The target was a tail completion protein, or possibly a single domain of one, and the binder was a helical miniprotein of 63 residues.

Target sequence: MTRKDLQDALVEETRELLKDVWVKNPAGEETGVKVFPQRLPEISEDDADETKLFPYAIVRLGDSLTEDDNDPWHVTVDWLLGVRDNSVDGQGHIHILTMIERITNRFIAEPWLNKIYRADQRITTALQDEDTYPFYFGGVEITFSIPKTGRRDEYA

Starting binder sequence: QDLVERVKKIMKSMAEDEEEYEELYSIFEEIIEKVDEDNPEAIFALVMQALIILWLRRKRRKQ

The predicted pose of the binder on its target:
Amino acid sequence: MTRKDLQDALVEETRELLKDVWVKNPAGEETGVKVFPQRLPEISEDDADETKLFPYAIVRLGDSLTEDDNDPWHVTVDWLLGVRDNSVDGQGHIHILTMIERITNRFIAEPWLNKIYRADQRITTALQDEDTYPFYFGGVEITFSIPKTGRRDEYA
Amino acid sequence: QDLVERVKKIMKSMAEDEEEYEELYSIFEEIIEKVDEDNPEAIFALVMQALIILWLRRKRRKQ
């Protein structure tokens, strides 16, 4: 499953990229970014801390497109980022900016992942920090080229 | 209620026109029907994820 393999590789890469991003929870403890494929996990209705999922990064597979037999699959990937920062200084968006820059700089510097997947040059980012205190959100969108399954004619 | 007002304000700031606002609002209503109303932070997180996806797609088209 080539698209799932891309998602798995991006989840692992994202964990590495964000491993030193720390955000204090409401109890004052430093927490690391939790990386999830496709969506947030279900939250128990009895969970006293509804924000245990923060800070998070979701690696979401989007639309796929291929133009013809000679064209690879082009798969859209969205990173969906969320943090909670109860600090009243209103600067919690800085965590989101750091996460965006880590992800974007990685693929600007080296568009290839695992020598198999190639990020397109177009990178779209978003920051949503208006009227969401204590929550801050953002995103990154990159399209990847992935190979089609099958042998090349040169070995036929 | 307070959550609803905050989300509406955000949707207005993100939408470029009334059609886009109605699209965002219909997504919001779909989410609140499916999520337990006793968990407002989860509703907010899910709604914001949907809004960010739409925002990213719009920015991509304008580039």
């Amino acid at each position: 499953m080539t698209r799932k393999d891309l998602q798995d590789a991006l989840v692992e890469e994202t964990r590495e990229l964000l491993k030193d991003v720390w955000v204090k929870n409401p109890a004052g403890e430093e927490t690391g970014v939790k990386v999830f494929p496709q969506r947030l996990p279900e939250i128990s209705e009895d969970d006293a801390d509804e924000t245990k999922l923060f800070p998070y990064a979701i690696v979401r597979l989007g639309d796929s497109l291929t133009e013809d037999d000679n064209d690879p699959w082009h798969v859209t990937v969205d990173w969906l980022l969320g943090v909670r920062d109860n600090s009243v200084d209103g600067q919690g968006h800085i965590h989101i900016l750091t996460m965006i820059e880590r992800i974007t700089n990685r693929f600007i510097a080296e568009p290839w992942l695992n020598k198999i997947y190639r990020a397109d040059q177009r990178i779209t980012t978003a920051l949503q920090d208006e009227d969401t205190y204590p929550f801050y959100f953002g995103g990154v969108e990159i399209t990847f080229s992935i190979p089609k399954t099958g042998r090349r004619d040169e070995y036929a | 209620q307070d959550l609803v007002e905050r989300v509406k304000k955000i949707m207005k700031s993100m939408a470029e026109d009334e059609e886009e606002y109605e699209e965002l609002y219909s997504i919001f209503e779909e989410i609140i029907e499916k999520v337990d109303e006793d968990n407002p932070e989860a509703i907010f997180a899910l709604v914001m994820q949907a809004l960010i996806i739409l925002w990213l797609r719009r920015k991509r088209r304008k580039q």

The site spanned a strand surface on the target that included Y56, L80 and F137, together with flanking loops, notably the acidic stretch D129 to D131 and the region around I43. The binder began with helix 3 lying across the strands and helix 1 reaching the acidic loop. All structures and outcomes described here were computed from models of the interface, and none was measured. Each mutant was made from, and compared with, the incumbent, meaning the best design up to that point. Mutations always refer to the binder.

The first mutant combined R6M and S13K in helix 1 with N39P in the loop before helix 3, and it ranked better. Binder R6 had hydrogen-bonded to the backbone of target D131 and Y133, whereas the methionine rested against T132. Binder K13 formed salt bridges with target D129 and E130, where serine had made no lasting contact, and the proline gave up a hydrogen bond to target E50. Placing a positive charge beside the acidic loop plausibly outweighed the lost bonds, although no mutation was tested alone. This mutant became the incumbent.

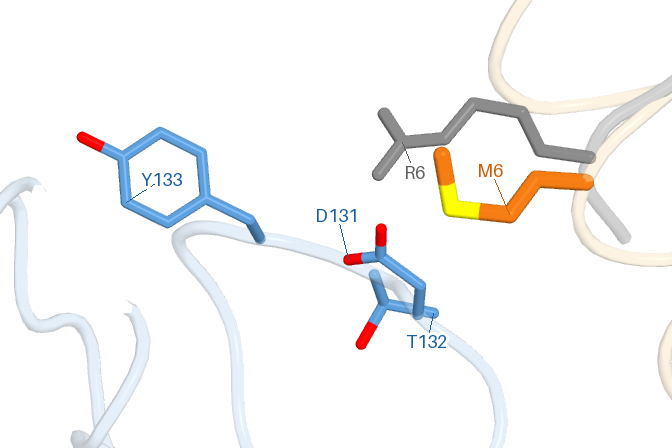
R6M beside target D131, T132 and Y133, with the old side chain in gray, the new one in orange and target residues in blue. Each close-up shows one of several predicted models, with close polar atoms joined by dashes; the text goes by what most predictions agree on, which may be fewer bonds.

With A42E in helix 3 and Q63K at the C terminus, the modelled interface deteriorated. Binder A42 had only grazed target E50 and L53, and the glutamate likewise grazed I43 and L53. The lysine lost a faint contact with target R122, while binder R60 gained a hydrogen bond to target T76. These small shifts explained little, though each new charge may have been unwelcome near a like charge on the target. Neither mutation was kept.

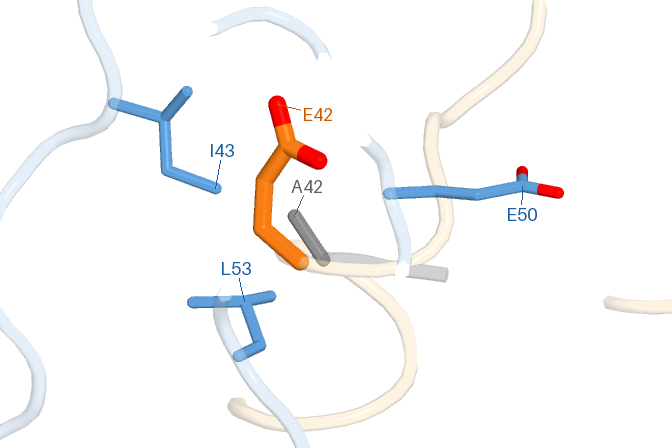
A42E with target I43, E50 and L53.

M6Q, E41A and Q49L together ranked far worse, and no reliable binding pose emerged. In the incumbent, M6 had touched target T132, and E41, early in helix 3, had paired with target R84 and leaned on F135. Binder Q49, midway along that helix, had lain against target I58 and L80. Alanine could not preserve the salt bridge, but the loss could not be assigned to any one mutation.

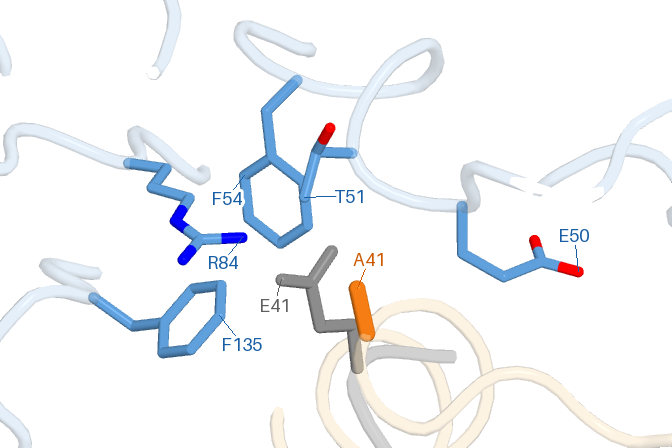
E41A among target E50, T51, F54, R84 and F135.

The pair L56A and K59R, late in helix 3, was predicted to impair binding severely and left the binder's placement uncertain. Binder L56 had covered target D78, T124 to A126 and G139 to E141, while K59 had contacted target T124 and hydrogen-bonded to the T125 backbone. Alanine probably left much of the leucine's broad footprint unfilled, although the arginine may have contributed. The incumbent was retained.

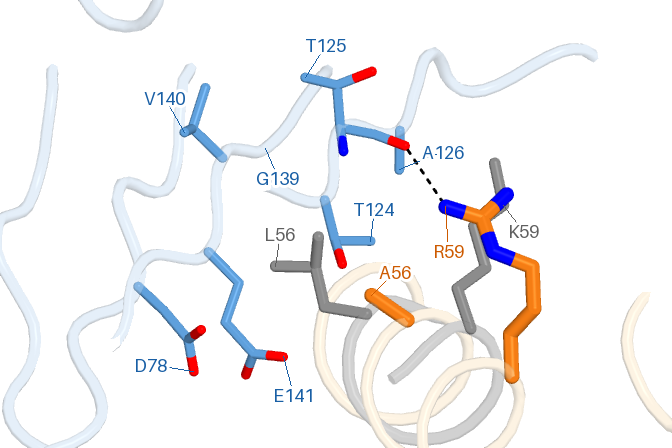
L56A and K59R against target D78, T124 to A126 and G139 to E141.

The next mutant carried M6Y, K13Y and F44Y and ranked far worse, with no dependable model of the complex. Tyrosine removed the charge that binder K13 had offered target D129 and E130, and added bulk where M6 had met target T132. It also put a hydroxyl on F44, a helix 3 residue nestled against target F135 and F137. Any of these could have been costly, and all were discarded.

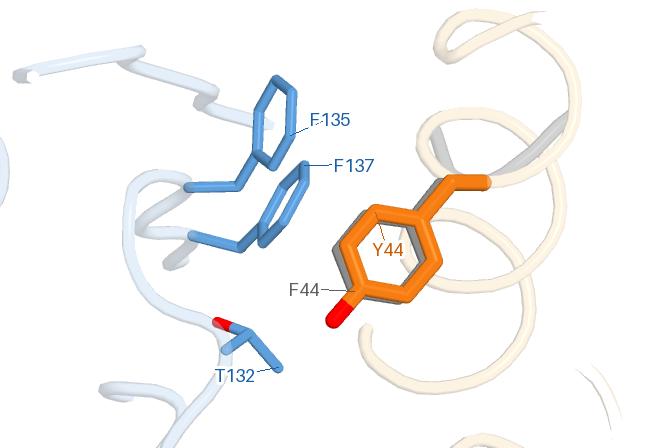
F44Y next to target T132, F135 and F137.

When E41N was paired with K59V, the modelled interface deteriorated sharply and no pose could be trusted. Asparagine lacked the charge with which binder E41 had engaged target R84. Valine, short and branched near the backbone, may have reached target T124 less well than lysine and is generally less suited to a helix. The incumbent stood.

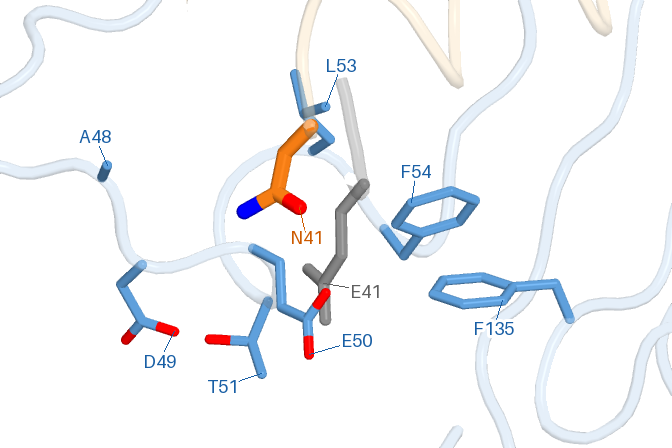
E41N near target E50, L53, F54 and F135.

A42L with A45E, both in helix 3, also ranked far worse and yielded no convincing complex. Binder A42 had sat at the margin, near target E50 and L53, whereas A45 had lain directly against target Y56. A larger, charged side chain pressed onto that aromatic ring seemed the likelier problem. The pair was dropped.

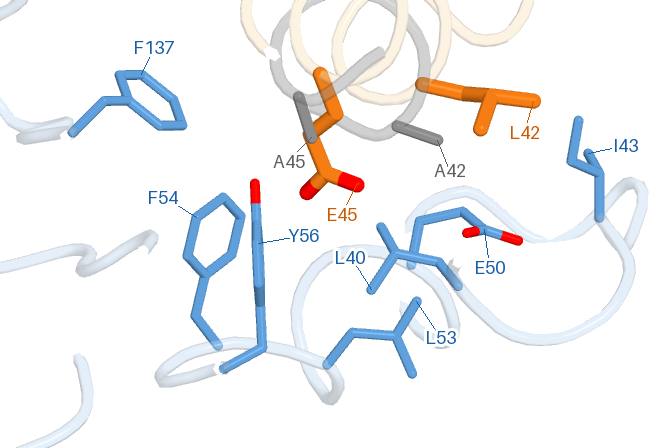
A45E and A42L with target I43, E50, L53, F54 and Y56.

V7A, A42H and R57K left the ranking essentially unchanged. Binder position 7, in helix 1, made no persistent target contact with either side chain. The histidine settled against target I43 and L53, showing that position 42 had room for a larger residue. In helix 3, binder R57 had been close to the like charge of target R60, and the lysine instead brushed target D63. The added contacts brought no net gain, and the incumbent was kept.

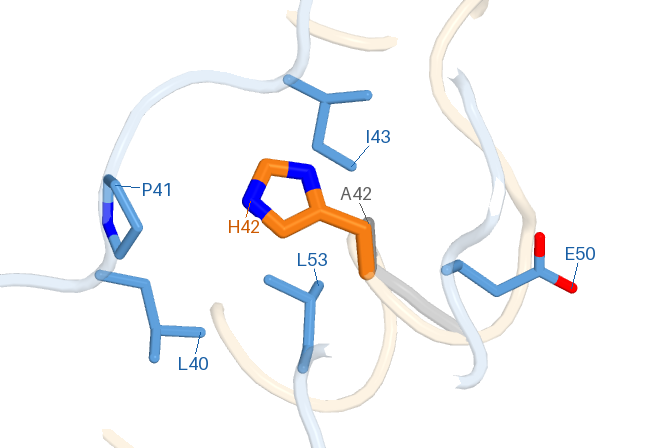
A42H beside target L40, I43, E50 and L53.

Q49N and R60K, both in helix 3, were predicted to improve binding. Binder Q49 had rested on target I58 and L80, and the shorter asparagine kept L80 while both touching and hydrogen-bonding to Y56. Binder K60 preserved the arginine's salt bridge with target E141 and its backbone hydrogen bond to R122, and added packing on R122 and a hydrogen bond to T143. Both conservative exchanges may have positioned their polar groups more favorably, and both were carried forward.

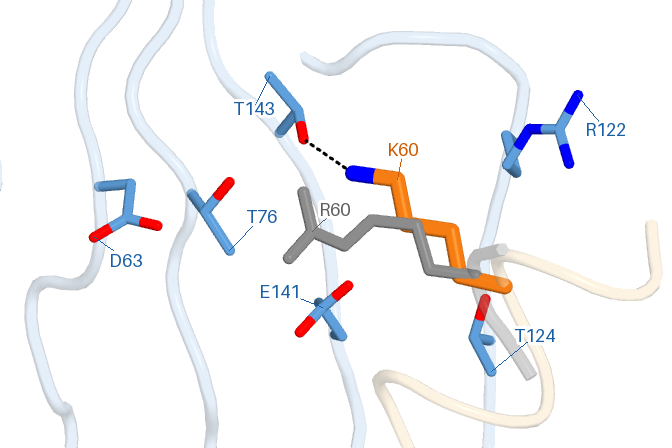
R60K with target T76, R122, E141 and T143.

Against this new incumbent, K13A, N49F and I52V ranked far worse, with no credible pose. Alanine removed the salt bridge between binder K13 and target E130, and phenylalanine could not supply the hydrogen bond from binder N49 to target Y56. Valine shortened binder I52, which had lain at the middle of helix 3 against target L80, F137 and G138. The effects could not be separated, and none of the mutations was kept.

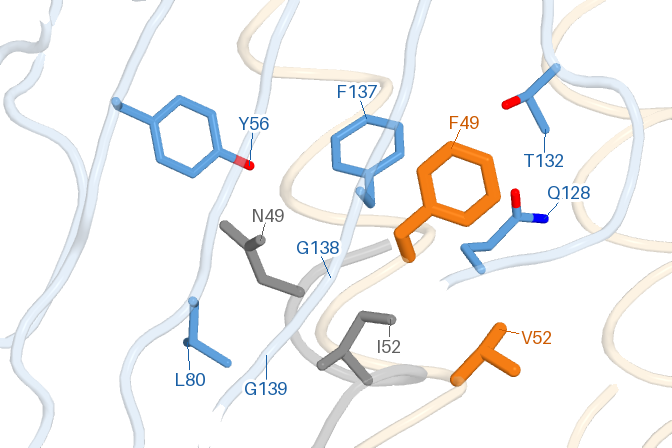
N49F and I52V, overlaid on the incumbent's pose, with target Y56, L80, F137 and G138.

For K9Y, N49L and K60L, the modelled interface deteriorated greatly and the binder found no well-defined position. Binder K9, in helix 1, had made no regular target contact. The leucines, however, replaced the polar side chains that had engaged target Y56 from position 49 and target E141 and T143 from position 60. Nonpolar packing apparently could not stand in at one or both sites, and the mutant was set aside.

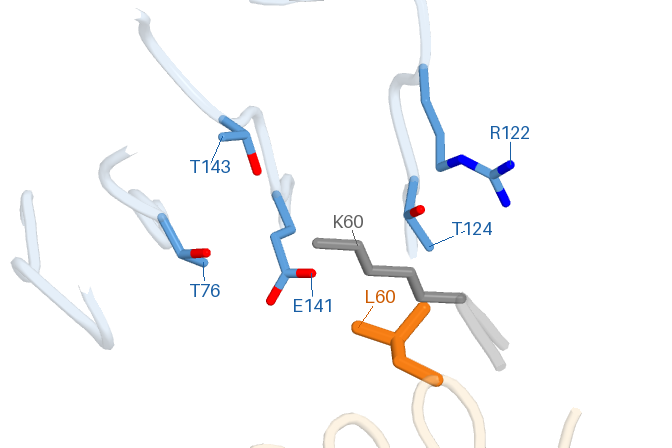
K60L, overlaid on the incumbent's pose, with target T76, R122, E141 and T143.

P40H combined with N49F ranked far worse, again without a trustworthy complex. Binder P40, at the start of helix 3, had scarcely reached target E50, whereas N49 had been set against target Y56 and L80. Every mutant with leucine or phenylalanine at position 49 had now fared badly, suggesting a preference for an amide there, though other mutations had always accompanied them. The incumbent remained.

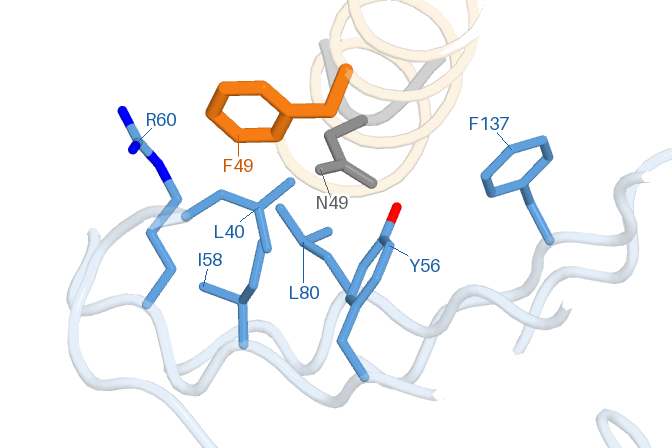
N49F among target L40, Y56, I58, L80 and F137.

I10L, E41H and L56Y were predicted to impair binding heavily, and the pose was unresolved. Binder I10, in helix 1, had contacted target Q128 and T132. Histidine removed the negative charge that binder E41 had presented to target R84, and tyrosine may have been too large for the strand surface that L56 had covered around target G139. Together with the earlier alanine, this hinted that position 56 needed an intermediate size. None was adopted.

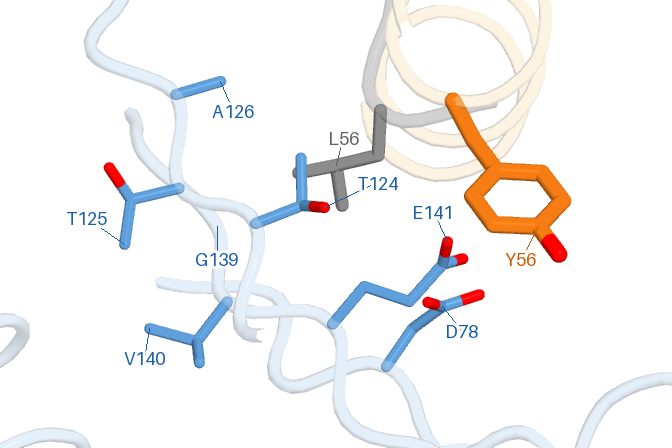
L56Y against target D78, T124 to A126 and G139 to E141.

A42L with W55E, both in helix 3, ranked about level with the incumbent, which was retained. The leucine lay against target I43 and L53, while backbone hydrogen bonds from binder positions 41 and 42 to target E50 disappeared. Binder W55 had covered target A126 to Q128, and the glutamate kept only A126, so the large ring appeared dispensable. The tolerance of A42L here also pointed to A45E as the main liability in the earlier pair.

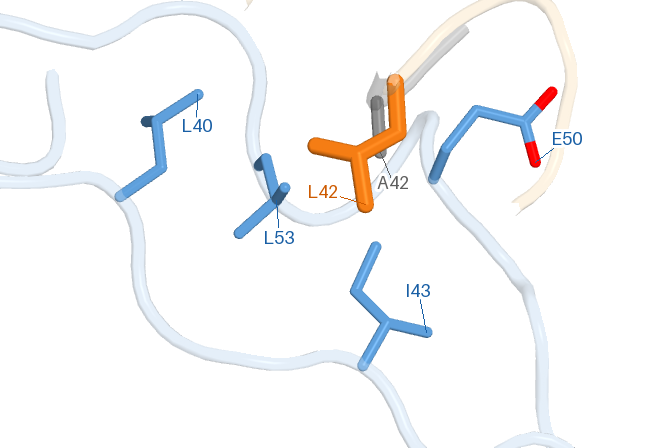
A42L with target L40, I43, E50 and L53.

With K9R and I10V in helix 1 and D38Q in the loop before helix 3, the modelled interface improved substantially. Unlike the lysine, binder R9 engaged the acidic loop, forming a salt bridge with target E130 and a hydrogen bond to the D131 backbone. The valine kept target Q128 and exchanged T132 for E130. Binder D38 had had no stable partner, but the glutamine lay against target E42 and I43 and hydrogen-bonded to the I43 backbone, while binder L46 gained target L40. Better anchoring on both flanks, with less negative charge near acidic loops, probably explained the gain. All three mutations entered the incumbent.

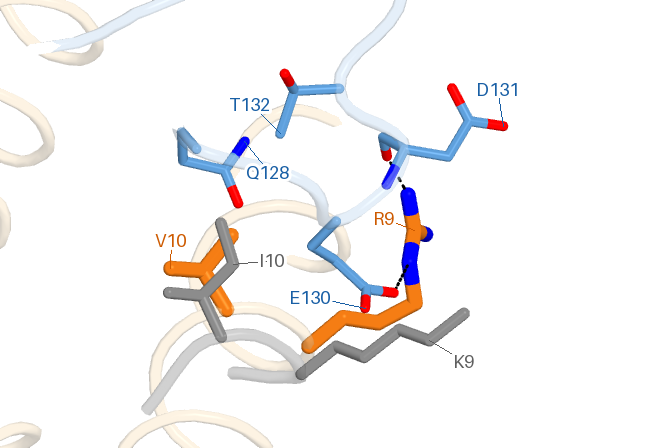
I10V and K9R beside target Q128, E130, D131 and T132.

The helix 3 pair I52M and K59L ranked better and was carried forward. Methionine kept the isoleucine's contacts with target L80 and G138, lost F137, and extended to A126, Q128 and G139. Its long, flexible side chain plausibly suited a shallow surface lined with glycine and alanine. Leucine still rested on target T124 but lacked the lysine's hydrogen bond to the T125 backbone, which was evidently not essential in this setting.

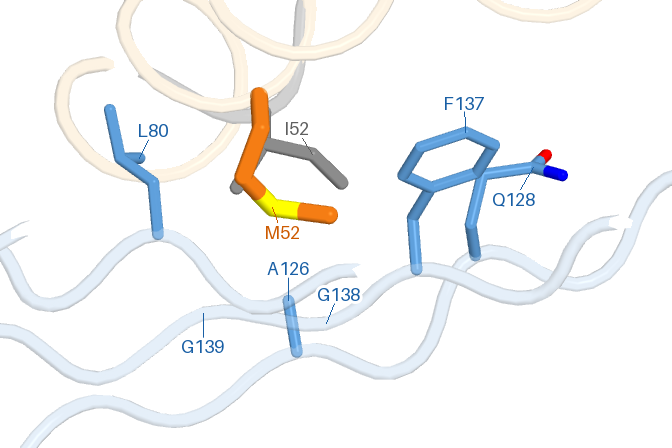
I52M with target L80, A126, Q128, F137, G138 and G139.

M48Q, R57K and K60R, all in helix 3, ranked far worse and were not kept. Binder M48 had packed against target Q128 and F137; the glutamine hydrogen-bonded to Q128 but placed a polar group on the F137 ring. Binder K57 made no sustained contact. Arginine at binder position 60 kept the salt bridge with target E141 but lost the hydrogen bonds to T76, T143 and R122. Since R57K had appeared in a neutral mutant, the other two mutations were the likelier causes.

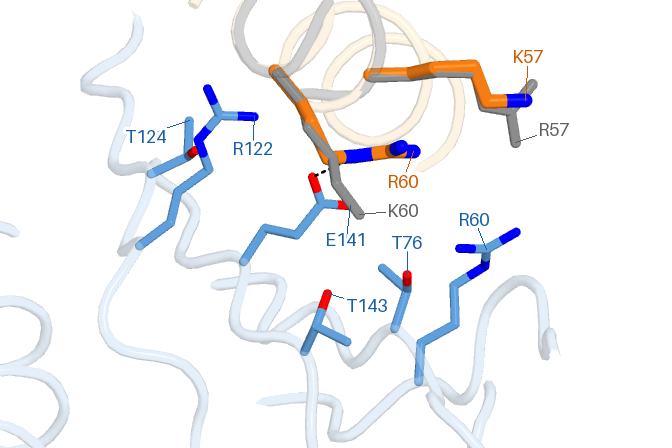
K60R and R57K with target R60, T76, R122, E141 and T143.

The best design overall was the incumbent formed by I52M and K59L, which also carried R6M, K9R, I10V, S13K, D38Q, N39P, Q49N and R60K. It ranked far better than the starting binder, and its interface was predicted with confidence.

Final binder sequence: QDLVEMVKRVMKKMAEDEEEYEELYSIFEEIIEKVDEQPPEAIFALVMNALMILWLRRLKRKQ

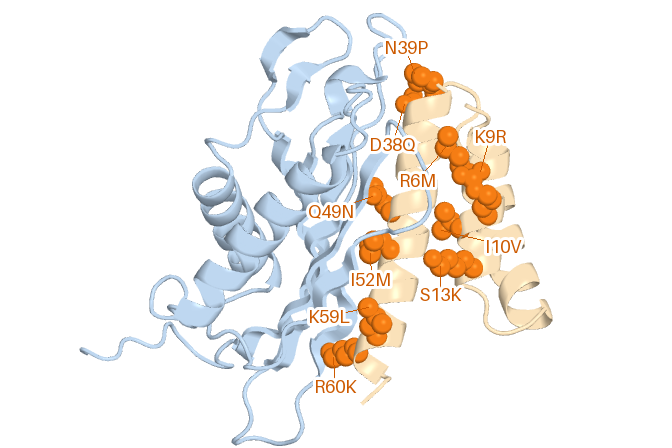
The whole final complex, with the target in pale blue, the binder in pale orange and side chains that differ from the start as orange spheres.

Taken together, and allowing that mutations were always tested in groups, the predictions favored a mostly nonpolar helix 3 face over the target's strands. This comprised binder F44 and M48 on target F137, a small A45 against Y56, a flexible M52 over L80 and G138, and a medium-sized L56 over G139 and V140. They also favored well-placed polar groups: an amide at binder position 49 for target Y56, lysine at 60 for target E141 and T143, basic residues at 9 and 13 for the acidic loop, and glutamine at 38 for the target I43 backbone. Binder E41 was best left in place, whereas positions 42 and 55 tolerated some variation. The changes the predictions suggested avoiding were a bulky charged residue at binder position 45, a polar one at 48, nonpolar residues at 49 or 60, loss of the positive charge at 13, and a much smaller or larger side chain at 56.